User: A methionine in a loop of SufT, a Bacteroidota Fe-S protein maturation auxiliary factor, lies surrounded by nanobody side chains. These are the sequences.

Target: MRKRTNEEQNIFELLKGVIDPELMINIIDLGLVYDIRHKPAEEKIEVEITLTSPGCPMGDVIIEDAKQLIENHFRNFKVEILLVWEPAWNKEMLSEAGKKALGSI

Starting nanobody: QVQLQESGGGLVQAGGSLRLSCAASGYTGIPYYMGWYRQAPGKEREFVAAINSRGITSYADSVKGRFTISRDNAKNTVYLQMNSLKPEDTAVYYCAAILSVEDMTQYWGQGTQVTVSS

The two are predicted to dock like this:
């Protein structure tokens, strides 16, 4: 697993503020964030996010919220939220806090 | 002690409107996330609408264009304006909140009944 830079770790912590409305659990605890790439030379931030299923109706809301949250903290940066499906999300990707919030395994 | 109290439910004819309110007491900050969920008899609870502390709103597809969520931060109150009501909107409506990012505890109100007659 690639080590995050300090700024990538700051972005990771920010993303705890993005809530999936259907589950009322943040996207970090859901394990939806697959990668964060801070590219200061290009003034660009890329985040790879998945959803719990391809039919998730809240995908656009989650992506928009994540983009706005990061752009508010990195005003000069272009933020791109990339929706990815590989690997497919599964319940093993939940954090310990996420598992407790779902009330199952 | 944080408590959520819903109000504004009742009986209304199809095509009518209702405005639900949810007041949060026992919390001095602005709640991080507040939302509305509903449960009809024999069905699972479903998401209706939500607003976060940044003002980002979200809606279930079944209510888009008919329902509007808003917030009055001075009163720690969230509102759900429900227009063009249909019999399938009949349910108990629950207010829910997450108060801070550091504590993802879910707070729930006791619910308010909305009944839409045909």
């Amino acid at each position: 697993m690639r080590k995050r830079t300090n700024e990538e770790q700051n972005i990771f912590e920010l993303l705890k503020g993005v809530i999936d409305p259907e589950l009322m659990i943040n996207i970090i605890d859901l394990g939806l964030v697959y990668d964060i790439r801070h590219k200061p030379a290009e003034e660009k931030i890329e985040v790879e996010i998945t959803l719990t299923s391809p039919g998730c109706p809240m995908g656009d809301v989650i992506i928009e919220d994540a983009k706005q949250l990061i752009e508010n903290h990195f005003r000069n940066f272009k933020v791109e939220i990339l929706l990815v499906w590989e690997p497919a999300w599964n319940k093993e990707m939940l954090s310990e806090a996420g598992k407790k919030a779902l009330g199952s395994i | 002690q944080v408590q959520l109290q819903e109000s504004g439910g009742g009986l209304v004819q199809a095509g009518g409107s209702l405005r639900l309110s949810c007041a949060a007491s026992g919390y001095t900050g602005i709640p991080y996330y507040m939302g509305w969920y509903r449960q009809a008899p024999g069905k699972e609870r479903e998401f209706v609408a939500a607003i976060n502390s940044r003002g980002i709103t979200s809606y279930a597809d079944s209510v888009k264009g008919r329902f509007t969520i808003s917030r009055d931060n001075a009163k720690n109150t969230v509102y759900l304006q429900m227009n063009s009501l249909k019999p399938e909107d009949t349910a108990v409506y629950y207010c829910a909140a997450i108060l801070s990012v550091e504590d993802m505890t879910q707070y729930w109100g006791q619910g308010t009944q909305v009944t839409v007659s045909s």

How do the two meet?

Reply: That methionine is M24, in a target loop with I19, P21 and N26, beside helices carrying K16, G17, V61 and D65. The binder covers this patch with all three CDRs and some framework. Numbering is sequential along each chain, not an antibody scheme. All structures and binding effects here are computed by a model, not measured. Each step is compared with the reference, the best design so far.

User: What happens with S58->E in CDR2 and A96->P in CDR3?

Reply: The modelled interface deteriorates sharply. Binder position 58 still touches the target's V61, and 96 still touches M24. A charge beside that nonpolar valine may be costly, but this step cannot separate the swaps.

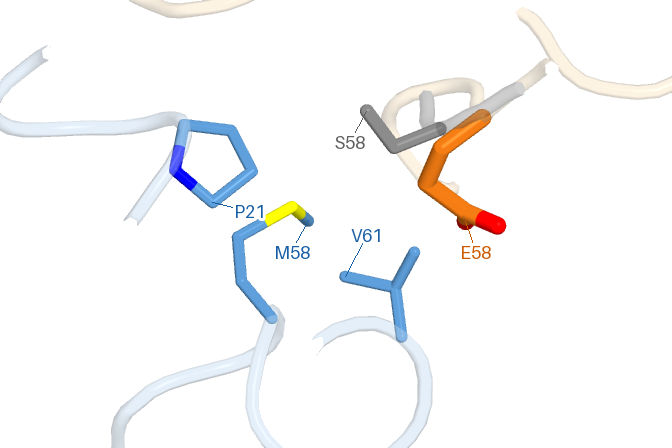
S58->E near target P21, M58 and V61, with the old side chain gray, the new one orange and target residues blue. Only one of the repeated predictions is pictured each time, with dashes for its possible hydrogen bonds; only those that persist from model to model count as bonds in the text.

User: And R54->I with S58->Q, both in CDR2?

Reply: The pair is predicted to diminish binding. R54 forms a salt bridge with the target's D65 and a hydrogen bond to its G17 backbone. Isoleucine can do neither, touching only L69 and N72, while Q58 stays against V61. Some packing on the target loop also goes. The lost polar bonds are a plausible cause.

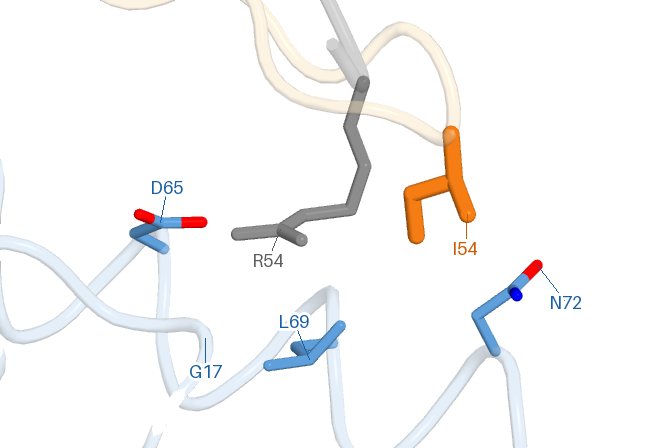
R54->I with target G17, D65, L69 and N72.

User: What about R54->A alone?

Reply: It is predicted to be damaging. Alanine makes no lasting contact, and the binder shifts. Its Y32 gains a hydrogen bond to the target's K16 backbone, but packing on P21, E22 and V61 thins. Arginine seems to anchor the pose.

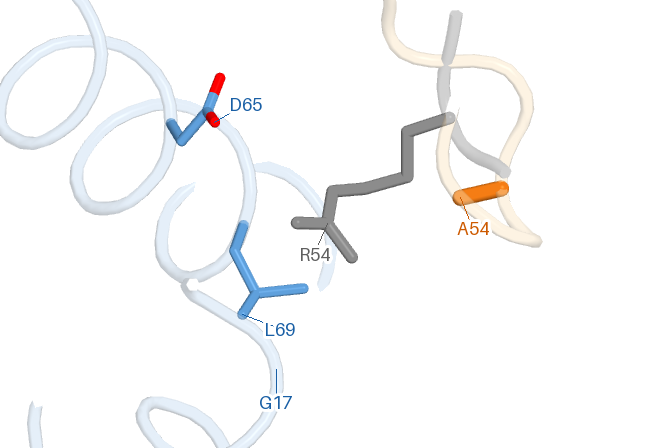
R54->A with target G17, D65 and L69.

User: How about Y32->P in CDR1 with A96->G?

Reply: These are predicted to be tolerated, without gain, so the reference stands. Proline gives up tyrosine's backbone hydrogen bond to the target's G17 and its packing on G17 and I19. Glycine only grazes M24, while the binder's M104 picks up I25. Neither original side chain appears essential.

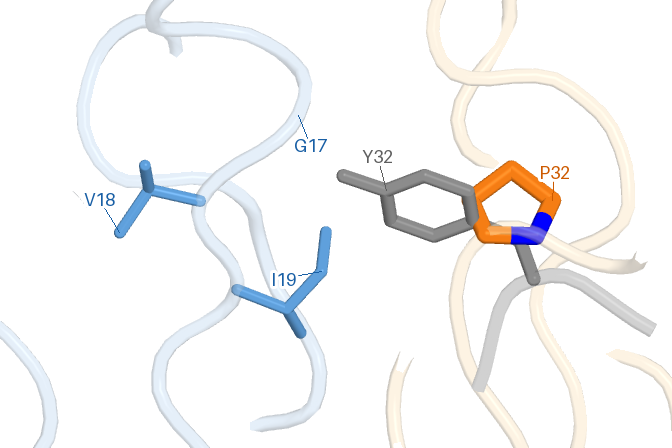
Y32->P with target G17, V18 and I19.

User: What do R54->Y and Y59->E do in CDR2?

Reply: The modelled interface deteriorates. Y54 lies against the target's L14, G17 and L69 but cannot form the salt bridge, and the pose shifts, rearranging the hydrogen bonds around G17. Binder position 59 hardly reaches the target either way. Despite the paired swap, this fits a need for arginine's charge and reach.

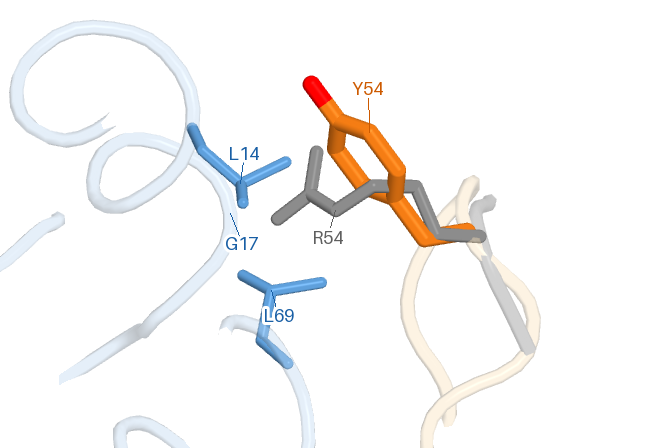
R54->Y with target L14, G17 and L69, the old binder laid onto the new pose.

User: And I98->W in CDR3?

Reply: It is predicted to diminish binding greatly. Tryptophan keeps isoleucine's contacts with the target's I19 and M24 and adds I25 and N26. However, the binder's Y33 loses M24 and its M104 loses I19, suggesting that the large ring crowds out its neighbours.

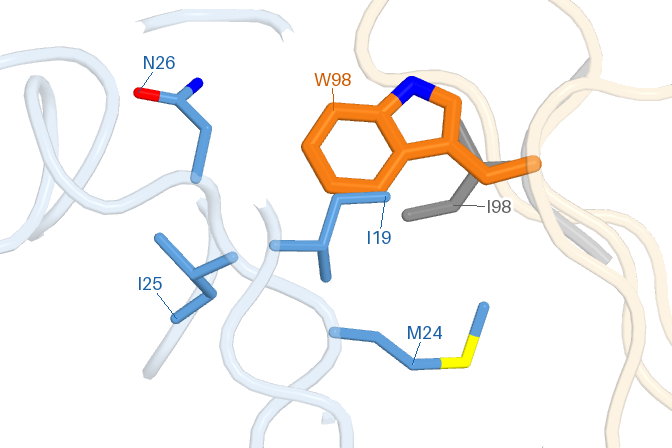
I98->W with target I19, M24, I25 and N26.

User: What does Q106->T do in CDR3?

Reply: This swap is predicted to be damaging. Glutamine hydrogen-bonds to the target backbone at L23 and M24, whereas the shorter threonine only rests against M24. Whether those bonds account for the drop is uncertain.

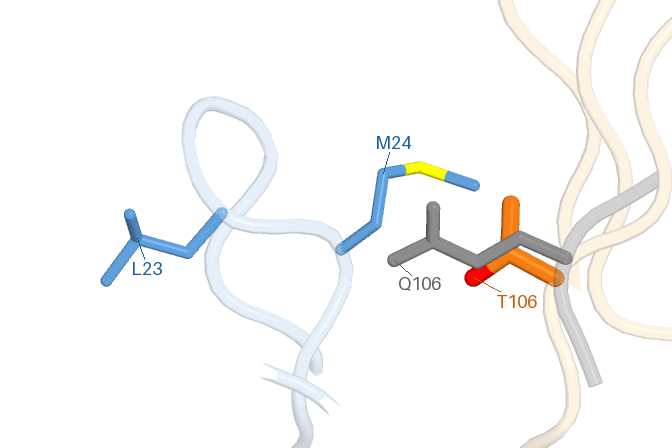
Q106->T with target L23 and M24.

User: How does S58->A fare?

Reply: It is predicted to boost binding and becomes the reference. Serine touches the target's V61, while alanine touches both V61 and P21. A small nonpolar group probably suits this spot better than a hydroxyl with no partner on the target.

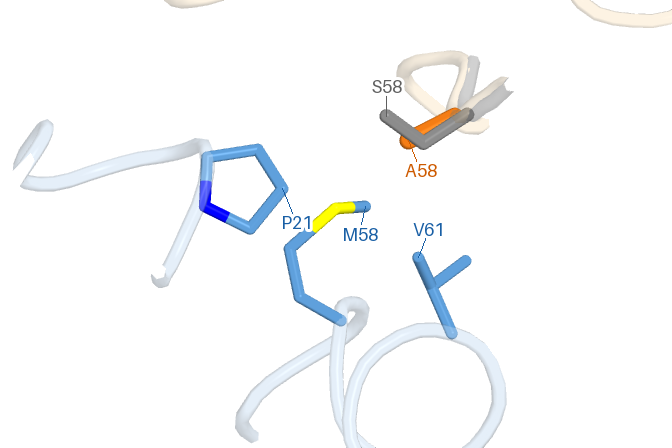
S58->A with target P21, M58 and V61.

User: And M104->Q in CDR3?

Reply: The modelled interface improves, so Q104 joins A58 in the reference. Methionine lies on the target's I19 and N26. Glutamine lets go of I19 but hydrogen-bonds to N26 and the K16 backbone, and the binder's V101 gains contact with G17. The amide likely satisfies polar groups that methionine cannot.

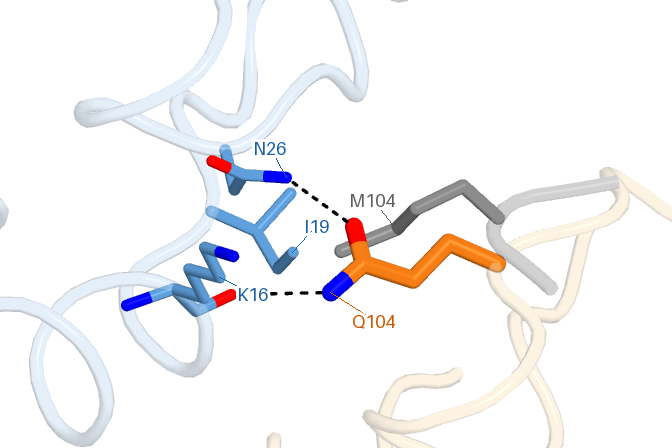
M104->Q with target K16, I19 and N26.

User: What about A97->V in CDR3?

Reply: It is predicted to be neutral and is not kept. Both side chains merely brush the target's M24, so the added bulk has little to work with.

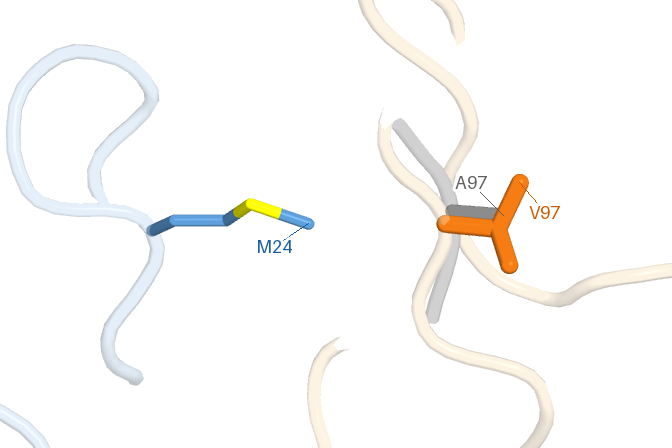
A97->V with target M24.

User: What comes of Q106->Y?

Reply: The modelled interface deteriorates severely. Tyrosine keeps the packing and backbone hydrogen bond at the target's M24 and also reaches the target's A101. Meanwhile, the binder's Q104 loses its bond to K16 and its packing on N26. The ring may be accommodated at the expense of the rest of CDR3.

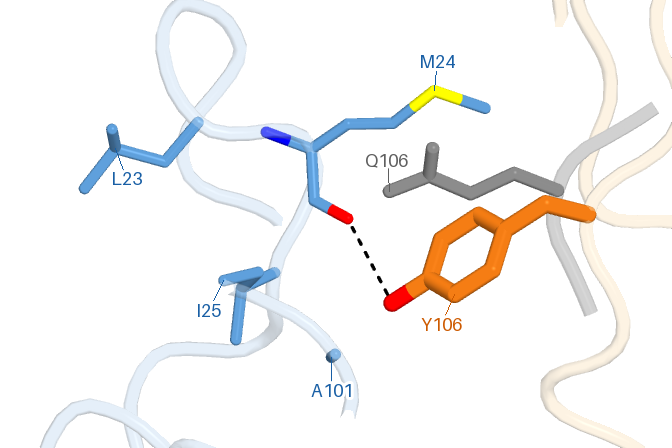
Q106->Y with target L23, M24, I25 and A101.

User: And Y32->F?

Reply: It is predicted to be tolerated, leaving the reference unchanged. Removing the hydroxyl removes the hydrogen bond to the target's G17, while the ring touches G17 and I19. That bond again looks dispensable.

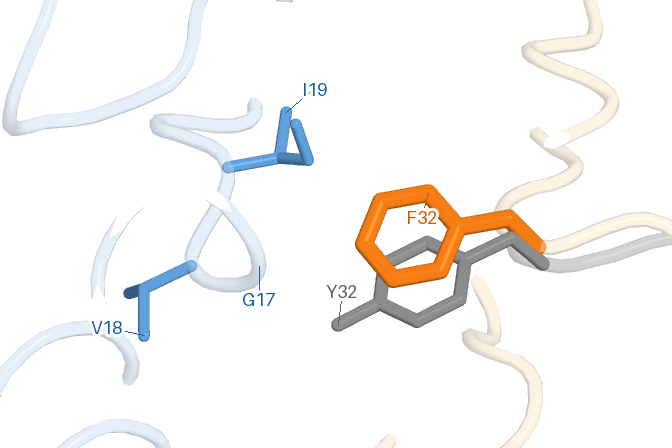
Y32->F with target G17, V18 and I19.

User: What does A96->P do by itself?

Reply: Predicted binding hardly moves, and alanine stays. Proline also touches the target's M24, and the binder's Y33 and Y37 gain backbone hydrogen bonds to P21 and E22, with no net benefit. This points to S58->E as the problem in the first step, although the reference has changed since.

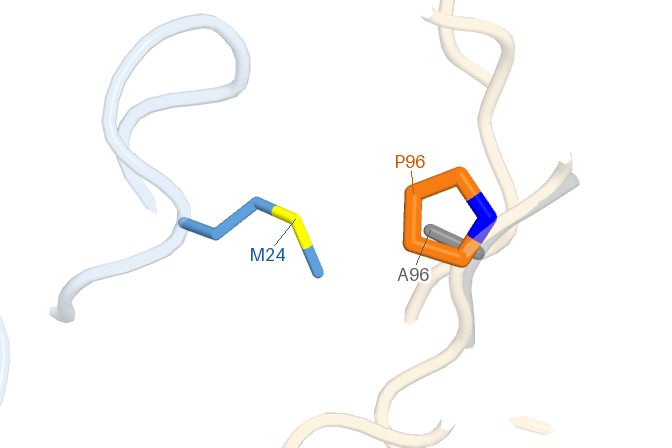
A96->P with target M24.

User: How about Y33->M in CDR1 with Q104->Y?

Reply: The modelled interface holds level, and neither is adopted. M33 covers the target's I19 and M24, as tyrosine does, and adds P21. Y104 keeps the bond to the K16 backbone and trades the one to N26 for packing on I19. Gains and losses may cancel.

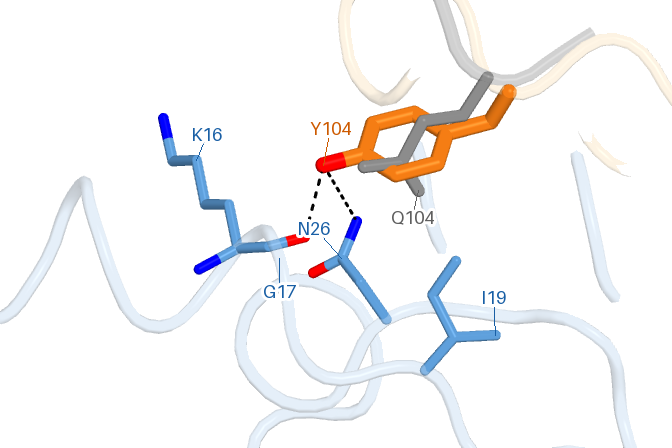
Q104->Y with target K16, G17, I19 and N26.

User: And Q106->V?

Reply: It is predicted to be tolerated, though not carried forward. Valine loses the backbone hydrogen bond but stays against the target's M24, and the binder's Y33 gains contact with P21. Lost bonds alone therefore seem not to explain threonine's result. Valine has a similar shape, so its nonpolar character may matter, though the references differ.

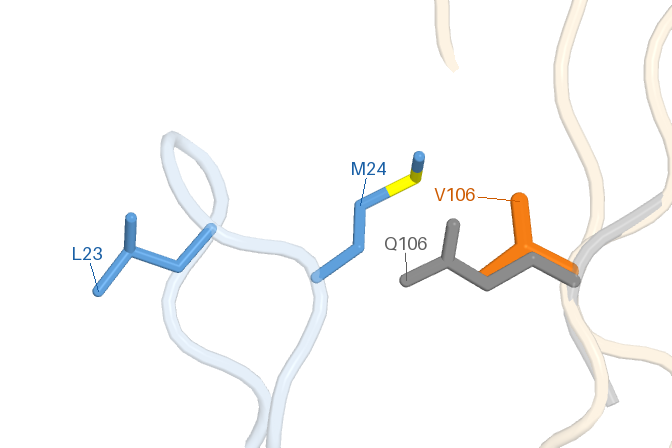
Q106->V with target L23 and M24.

User: What happens with Y32->L and Q106->P?

Reply: Together they are predicted to be advantageous, and both enter the reference. Each gives up a hydrogen bond to the target backbone, with L32 settling on G17 and I19, and P106 on M24. The binder's Y33 and Y37 gain backbone bonds to P21 and E22, while its V101 loses G17. Compact nonpolar side chains may seat the target loop better, but neither swap can be credited separately.

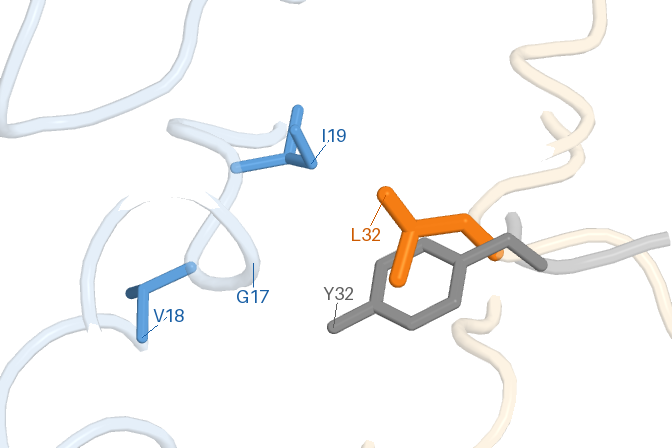
Y32->L with target G17, V18 and I19.

User: And I56->F with Y59->F in CDR2?

Reply: Predicted binding is about the same, so the reference stays. F56 adds the target's Q68 to isoleucine's contacts with E64 and D65, but the binder's I98 loses I19. Position 59 still only skims the target's M58. A larger hydrophobic group seems to offer little against this polar stretch of helix.

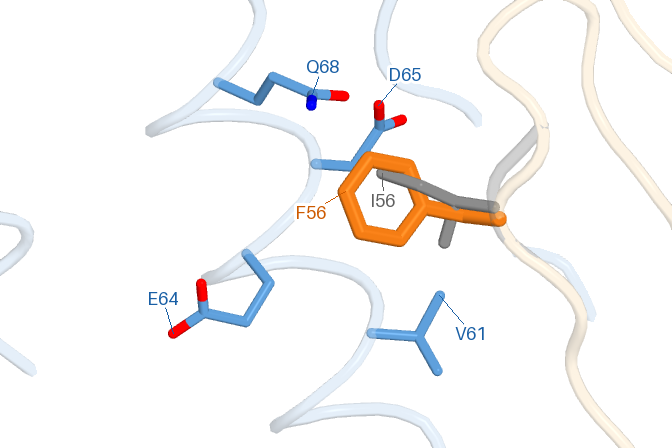
I56->F with target V61, E64, D65 and Q68.

User: Which design is best overall?

Reply: The one carrying Y32->L, S58->A, M104->Q and Q106->P. Its interface is confidently modelled, and its predicted binding is far better than at the start.

Final nanobody: QVQLQESGGGLVQAGGSLRLSCAASGYTGIPLYMGWYRQAPGKEREFVAAINSRGITAYADSVKGRFTISRDNAKNTVYLQMNSLKPEDTAVYYCAAILSVEDQTPYWGQGTQVTVSS

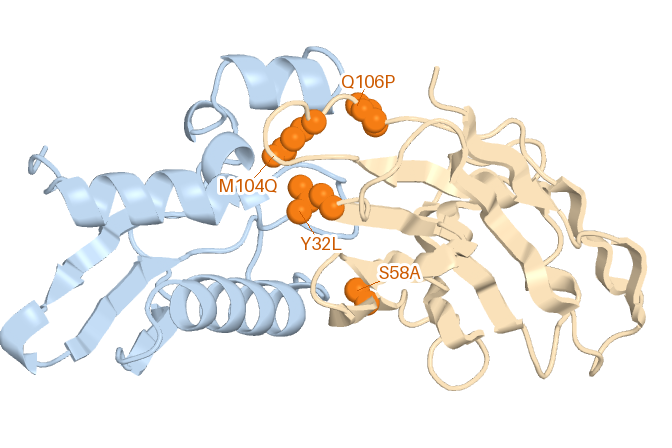
The final complex, with the target pale blue, the binder pale orange and side chains that differ from the start as orange spheres.

User: So what does this target want from a binder?

Reply: The predictions favor a close, mostly nonpolar fit around the target's I19, P21 and M24. Binder residues Y33, Y37, F47, A96, I98, P106 and W108 supply it, with the two tyrosines also bonding to the loop's backbone. Of these, Y37, F47 and W108 are never varied, so their role rests on contacts alone.

Around that core, the predictions favor arginine at binder position 54 to bridge the target's D65 and G17, a small nonpolar residue at 58 against P21 and V61, and glutamine at 104 to hydrogen-bond with K16 and N26. Leucine at 32 paired with proline at 106 does well, while 32, 96 and 97 allow some variety.

They disfavor replacing R54, large aromatic rings at 98 or 106, threonine at 106 and probably glutamate at 58. Extra contacts appear to be a poor bargain when they displace the ones their neighbours already make.